# Side-chain swaps in a minibinder against CcmA

The starting design is an 86-residue minibinder that sits against the β-strands of CcmA, a cell shape determination protein from Alphaproteobacteria. All structures and binding outcomes here are predictions from modeled complexes, not measurements.

Target: MAEHDKNDGAIFIGAGVELKGEVSVPGVASVDGKFEGTLKAKSLIVGPSGHVTGQISVDTAEVRGTVADHLVVQSNLILRSTGSITGTIAYSKVMVEEGGSLAGTIEKIAKASAADGEHKVVPLHAGE

Starting binder: SRLSFREAAERYVRNNPDQRERVEEFLRRVGPKPERFSAAPPSDGAYLPTYPPGAEPFELPAPGESSRLVLSVDGVSIRAEVTVRQ

Residues belong to the binder unless marked as the target's. Strand 3 pairs backbone to backbone with the target from Gly16 to Ser24, laying Val76, Ile78, Ala80 and Val82 against target Val25, Val23 and Leu19. Phe5, Tyr12, Phe26 and Tyr47 gather around target Phe12, while Arg22 forms a salt bridge with target Asp32. Each variant is made from the best design so far, called the parent.

## Val73→Ala

Val73, in strand 2, has no lasting target contact. Within the binder, the Val73→Ala swap increases predicted affinity for the target.

Ala73 makes no steady contact either. Elsewhere, Phe26 gains target Ala10 and Ile11 and Arg29 gains target Val28, while Phe5 leaves target Phe12 and Arg85 loses its salt bridge to target Glu18. The benefit is presumably indirect. This becomes the parent.

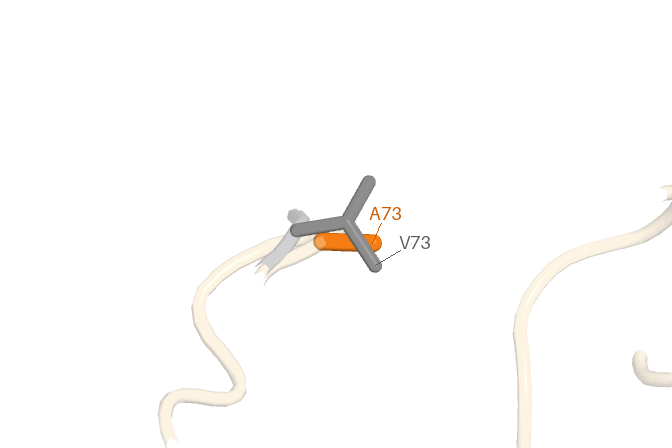
Val73→Ala, with the old side chain gray and the new one orange; target residues, blue in close-ups, are too distant to appear here. These views use one predicted model apiece and draw its polar contacts as dashes; the discussion ignores those that don't recur across predictions.

## Phe37→Tyr/Val84→Ile

Loop residue Phe37 grazes target Asn7 and Asp8, and Val84 in strand 3 grazes target Gly16. This variant is likely to bind much less avidly than the parent.

No reliable complex emerges. Such light contacts don't explain the loss, and neither swap can be singled out.

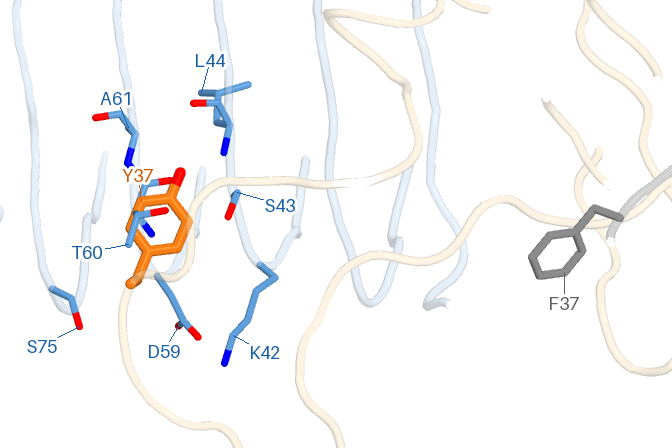
Phe37→Tyr laid onto the parent's pose, near target Lys42, Ser43 and Thr60.

## Arg29→Tyr

Arg29, in helix 2, lies against target Val28 and Ile45 and hydrogen-bonds to target Ser43. With tyrosine there, the binder is expected to bind far less readily.

Its placement becomes uncertain. A rigid ring may be awkward in this particular parent, but the cause is unresolved.

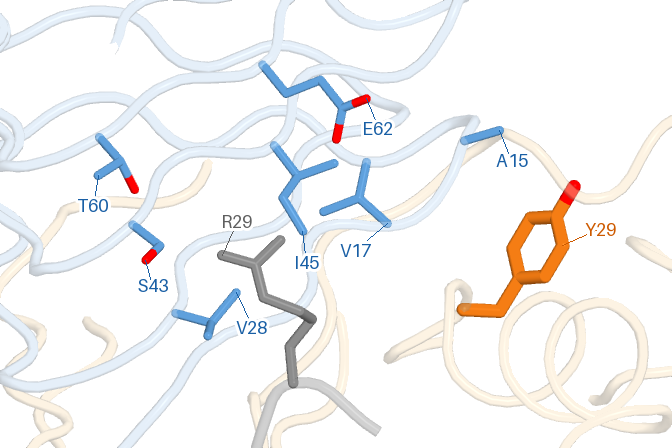
Arg29→Tyr laid onto the parent's pose, near target Val28, Ser43 and Ile45.

## Val76→Thr

Val76, in strand 3, rests against target Gly9 and Val25. Carrying Val76→Thr, the binder is predicted to bind much worse than the parent.

It finds no convincing binding mode. Threonine keeps valine's shape but replaces a methyl with a hydroxyl, so burying a polar group is the likely cost.

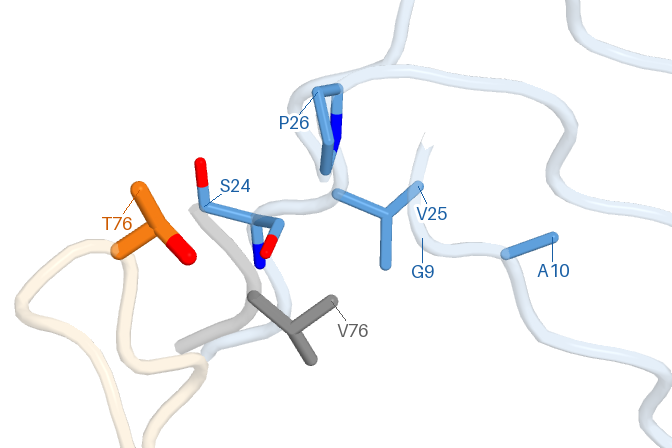
Val76→Thr laid onto the parent's pose, near target Gly9 and Val25.

## Arg36→Tyr

Arg36 sits in a loop without a regular target partner. The swap does not appreciably alter predicted affinity.

Tyr36 touches and hydrogen-bonds to target Asn7, while Tyr47 gains target Phe12 and Pro49 gains target Ile11. A hydrogen bond to a loop may do little more than replace one to water. The parent stays.

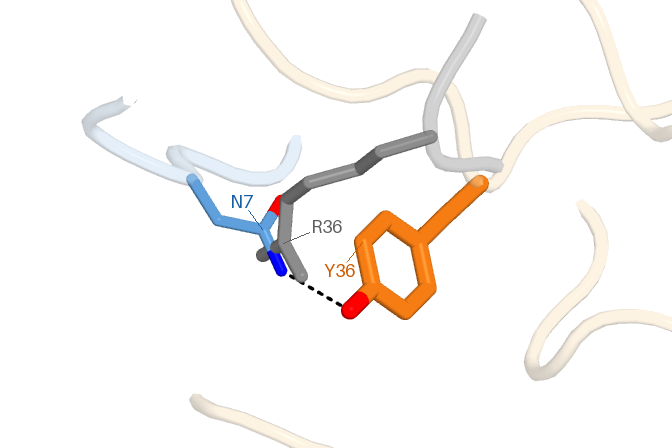
Arg36→Tyr beside target Asn7, with the parent laid onto the new pose.

## Arg29→Phe/Ala46→Phe

Arg29 contacts target Val28, Ser43 and Ile45, and loop residue Ala46 brushes target Gly14, Ala15 and Val17. The variant is likely to bind about as well as the parent.

Phe29 has no lasting target contact, whereas Phe46 reaches hydrophobic target Ile13, Val17 and Leu19. A loss and a gain may cancel, or both may matter little. Neither swap is kept.

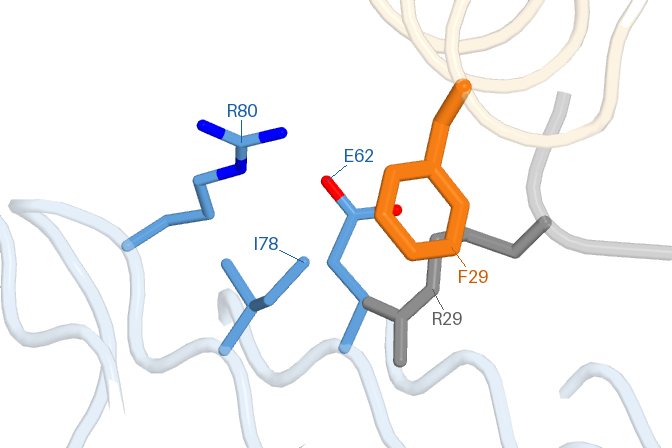
Arg29→Phe near target Glu62, Ile78 and Arg80, with the parent laid onto the new pose.

## Glu25→Phe/Phe26→His

In helix 2, Glu25 lies near the like-charged target Glu62, and Phe26 covers target Ala10, Ile11, Phe12, Val28 and Ser30. With both swaps, the binder is expected to bind less readily.

Phe25 only skims target His4 and Asp5, and His26 retains just target Phe12 and Val28. The binder shifts, parting Tyr12 from target Phe12 and breaking Arg22's salt bridge. The smaller, more polar histidine may cover this patch poorly, though its effect isn't isolated.

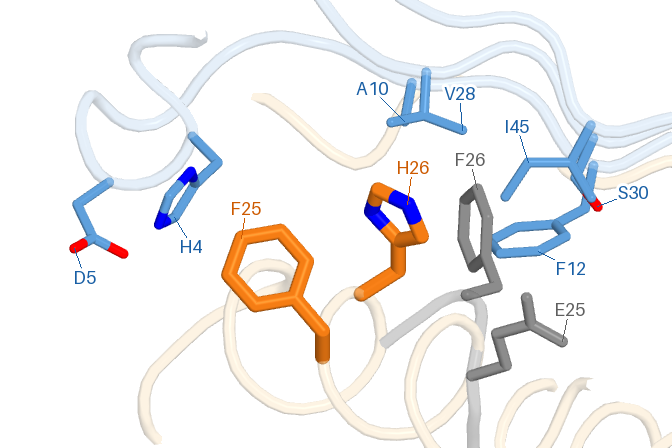
Glu25→Phe/Phe26→His with target His4, Asp5, Phe12 and Val28.

## Ile78→Tyr

Ile78, in strand 3, sits against target Val23. Carrying tyrosine, the binder is predicted to bind far worse than the parent.

The model cannot place it reliably. A long ring with a polar tip probably fits badly beside the paired strands.

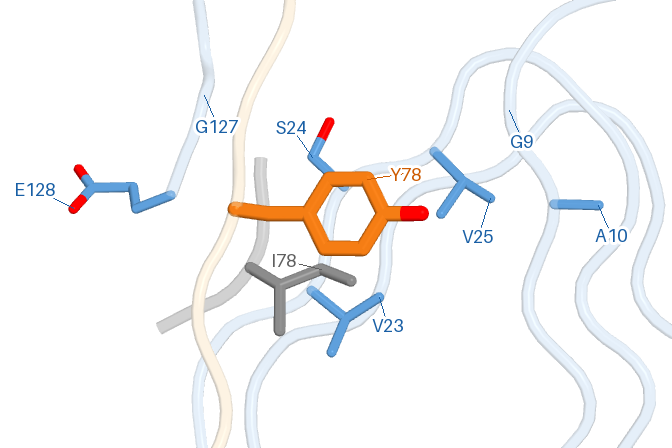
Ile78→Tyr with target Val23, Ser24 and Val25.

## Gln19→Arg/Phe37→Asn

Gln19, in helix 2, lightly contacts target Ala15 and Asp32, and Phe37 grazes target Asn7 and Asp8. Together, the swaps decrease predicted affinity.

Neither new residue holds a target contact. The binder shifts, again separating Tyr12 from target Phe12 and breaking Arg22's bridge to target Asp32. Those losses may explain the drop, but either swap could cause them.

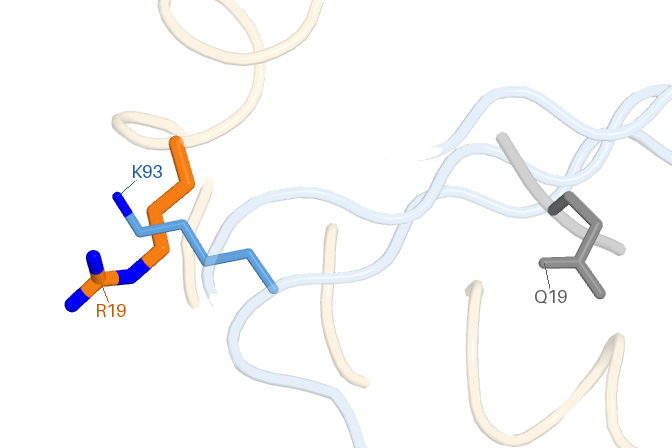
Gln19→Arg near target Lys93, with the parent laid onto the new pose.

## Val30→Leu/Glu81→Met

Val30, in helix 2, skims target Asn7, Ala10 and Val28, while Glu81 in strand 3 pairs with the backbone of target Lys20. This variant is likely to bind much less avidly than the parent.

No dependable pose results. Methionine can make the same backbone bond, so added bulk at 30 or lost charge at 81 are plausible suspects.

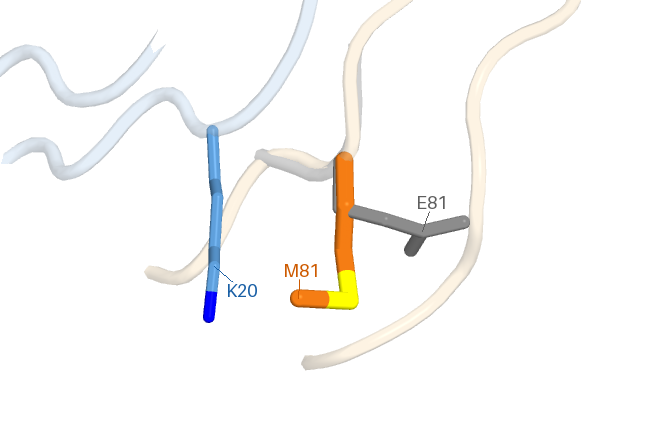
Glu81→Met beside target Lys20.

## Leu48→Val

Leu48, in strand 1, leans on target Phe12 in this parent. Given valine, the binder is expected to bind far less readily.

The complex is poorly defined. The shorter, β-branched side chain probably cannot reach the hydrophobic surface that leucine covers.

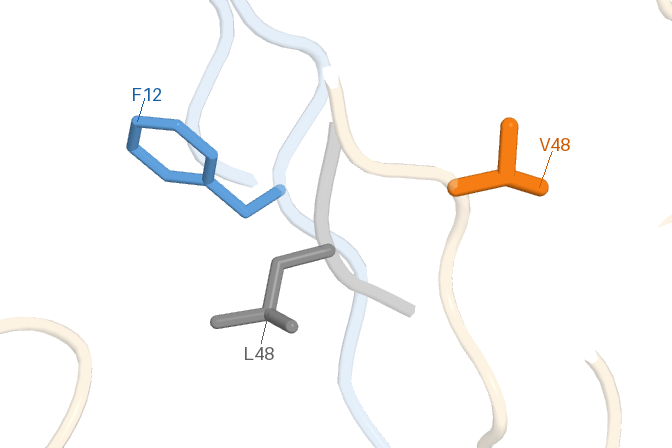
Leu48→Val laid onto the parent's pose, beside target Phe12.

## Ala46→Gly/Tyr47→Glu

In the loop before strand 1, Ala46 brushes target Gly14, Ala15 and Val17, and Tyr47 rests on target Val17. Carrying both swaps, the binder is predicted to bind much worse than the parent.

There is no trustworthy placement. Glycine may loosen the loop, or glutamate may bring charge against a nonpolar surface.

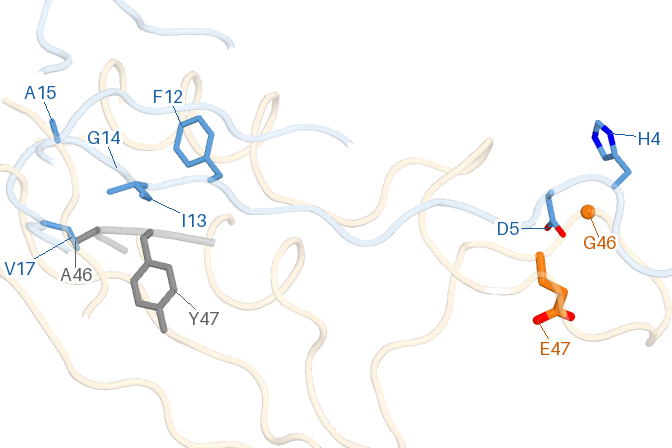
Ala46→Gly/Tyr47→Glu laid onto the parent's pose, near target Phe12, Gly14 and Val17.

## Phe5→Ala/Pro49→Met

Phe5, in helix 1, has no steady target partner in this parent, and Pro49 in strand 1 just reaches target Phe12. The paired swaps increase predicted affinity.

Ala5 stays off the target, but Met49 lies against target Phe12 and hydrogen-bonds to its backbone. Tyr51 gains a backbone bond to target Ala10, Thr50 meets target Ile11, and Leu48 reaches target Leu19. Proline lacks a backbone NH, so replacing it plausibly lets strand 1 pair with the target, although Ala5 could also contribute. Both swaps join Ala73 in the new parent.

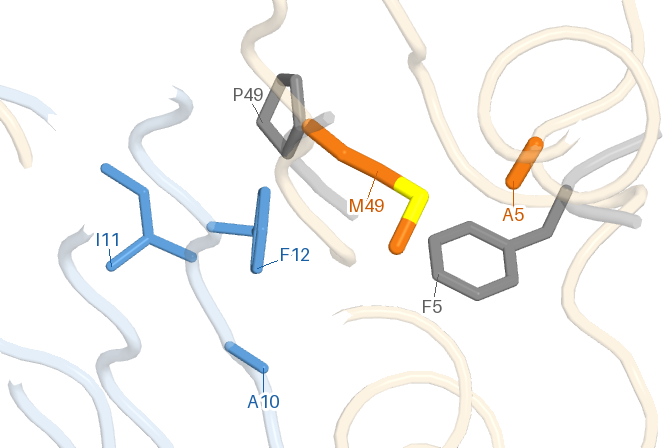
Phe5→Ala/Pro49→Met with target Ala10, Ile11 and Phe12.

## Arg29→Tyr alongside Ala5 and Met49

Arg29 now rests against target Val28. The Arg29→Tyr variant is likely to bind about as well as the parent.

Tyr29 keeps that contact and adds target Ala10. The extra strand pairing may let this parent tolerate a swap that was costly earlier. Arg29 stays.

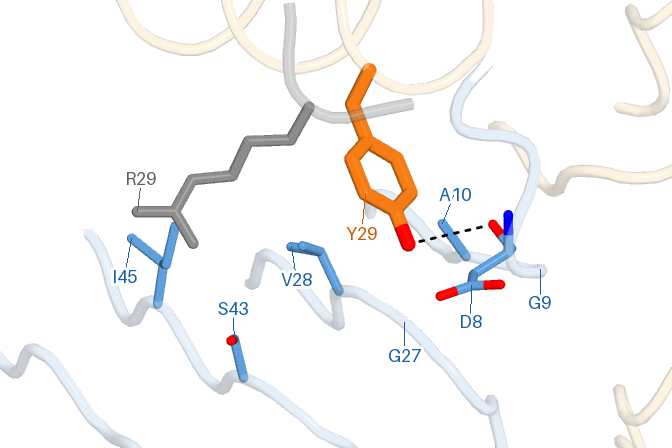
Arg29→Tyr with target Ala10, Val28 and Ile45.

## Tyr47→Leu

Tyr47 now lies against target Phe12 and shares a backbone hydrogen bond with target Gly14. With leucine there, the binder is expected to bind much more readily.

Leu47 has the same partners, so contacts alone don't explain the gain. A smaller aliphatic side chain may fit more comfortably beside target Phe12, with no hydroxyl to accommodate. This becomes the parent.

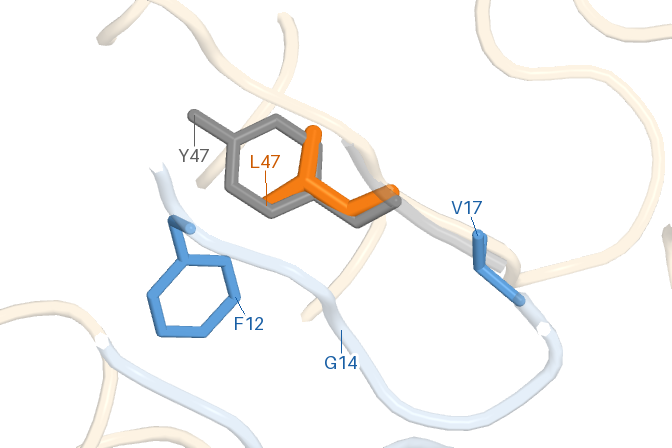
Tyr47→Leu with target Phe12, Gly14 and Val17.

## Asn15→Arg/Ser77→Arg

Asn15, in helix 1, has no lasting target contact, and Ser77 in strand 3 pairs with the backbone of target Ser24. Carrying both arginines, the binder is predicted to bind worse than the parent.

Arg15 finds no partner and Arg77 keeps the backbone bond. Tyr12 loses target Gly14 and Ala15, and contacts around Ala46 and Leu47 rearrange. The cost looks indirect and can't be assigned to either swap.

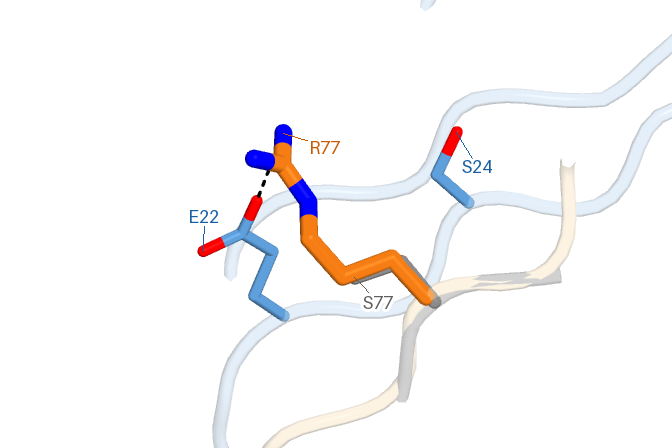
Ser77→Arg with target Glu22 and Ser24.

## Arg29→Tyr alongside Leu47

In this parent, Arg29 touches target Ile45. The swap leaves predicted affinity essentially unaltered.

Tyr29 contacts target Asn7, Ala10 and Val28, and its backbone hydrogen-bonds to that asparagine. However, Phe26 loses target Val28 and Ser30, and Arg22 loses target Gly47. The ring seems to redistribute packing without improving it, and is not kept.

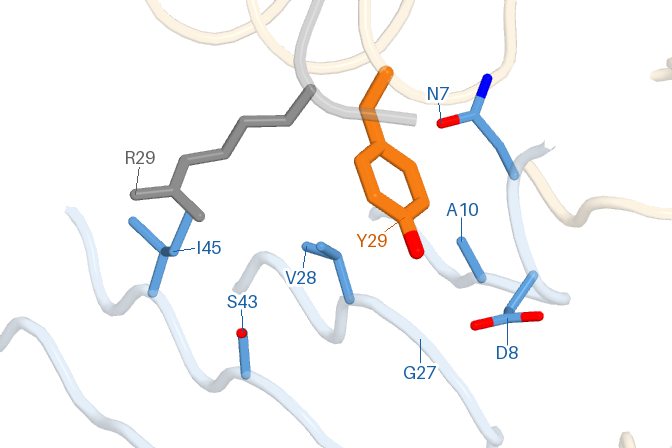
Arg29→Tyr with target Asn7, Ala10 and Val28.

## Arg22→Gln

From helix 2, Arg22 forms a salt bridge with target Asp32, touches target Gly47, and hydrogen-bonds to target Ser30 and the backbone of target Ile45. The variant is likely to bind far less avidly than the parent.

Gln22 still bonds to target Ser30 and touches target Ile45, but the salt bridge and backbone bond disappear. Leu47 also trades target Phe12 and Gly14 for target Ile11. Shorter, neutral glutamine apparently cannot replace arginine's charge and reach.

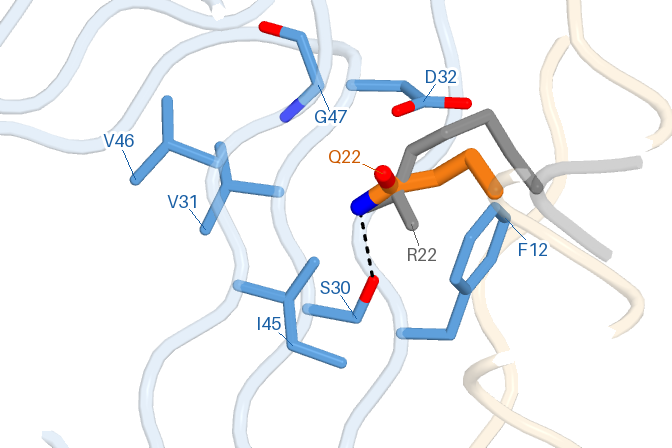
Arg22→Gln with target Ser30, Asp32, Ile45 and Gly47.

## Asp18→Glu/Thr50→Ile

Asp18, in helix 2, has no regular target contact, and Thr50 in strand 1 meets target Ile11. Carrying both swaps, the binder is predicted to bind like the parent.

Glu18 stays off the target and Ile50 keeps the same neighbor, suggesting that either β-branched residue suits position 50. The parent is retained.

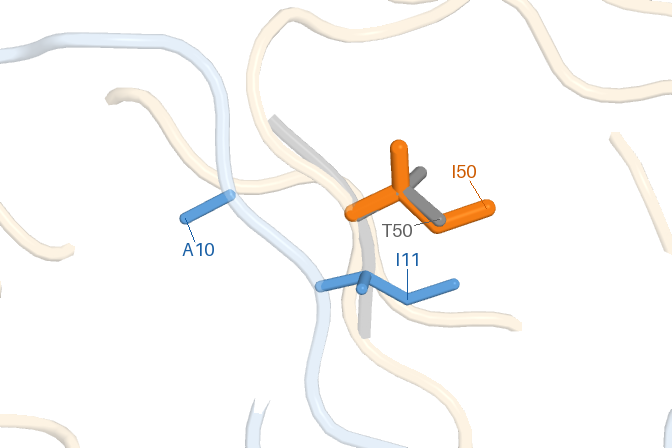
Thr50→Ile with target Ala10 and Ile11.

## The best design: Phe5→Ala/Tyr47→Leu/Pro49→Met/Val73→Ala

This combination is predicted to bind far better than the starting design, with a confidently modeled interface.

Final binder: SRLSAREAAERYVRNNPDQRERVEEFLRRVGPKPERFSAAPPSDGALLMTYPPGAEPFELPAPGESSRLVLSADGVSIRAEVTVRQ

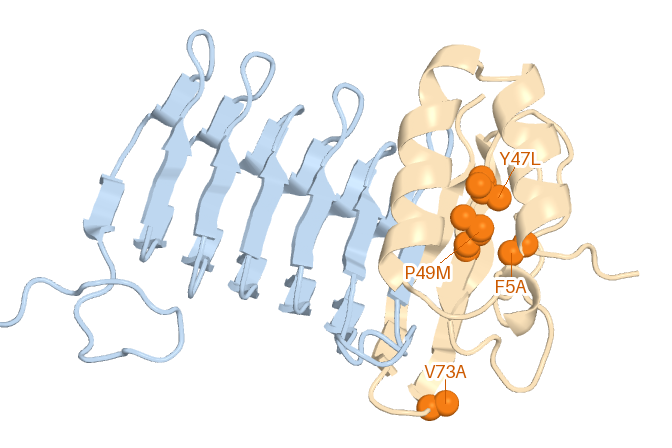
The final complex, with the target pale blue, the binder pale orange and side chains that differ from the start as orange spheres.

## What this target wants

The predictions favor backbone pairing through both strand 3 and strand 1. Along strand 3, they favor nonpolar side chains of modest size, with valine over threonine at 76 and isoleucine over tyrosine at 78. Around strand 1, they favor leucines at 47 and 48, and probably a free backbone NH at 49.

Target Phe12 is the hydrophobic center, enclosed by Tyr12, Val23, Phe26, Leu47 and Met49. Beside it, target Asp32 and Ser30 are better served by the long, positive Arg22 than by glutamine.

Aromatics at 29 or 36 bring no predicted gain, and tolerance of Tyr29 depends on the parent. Both variants that replace Phe37 fare poorly, though each carries another swap. Above all, the predictions argue against polarity at 76, a bulky ring at 78, a shorter side chain at 48, and losing Arg22's salt bridge.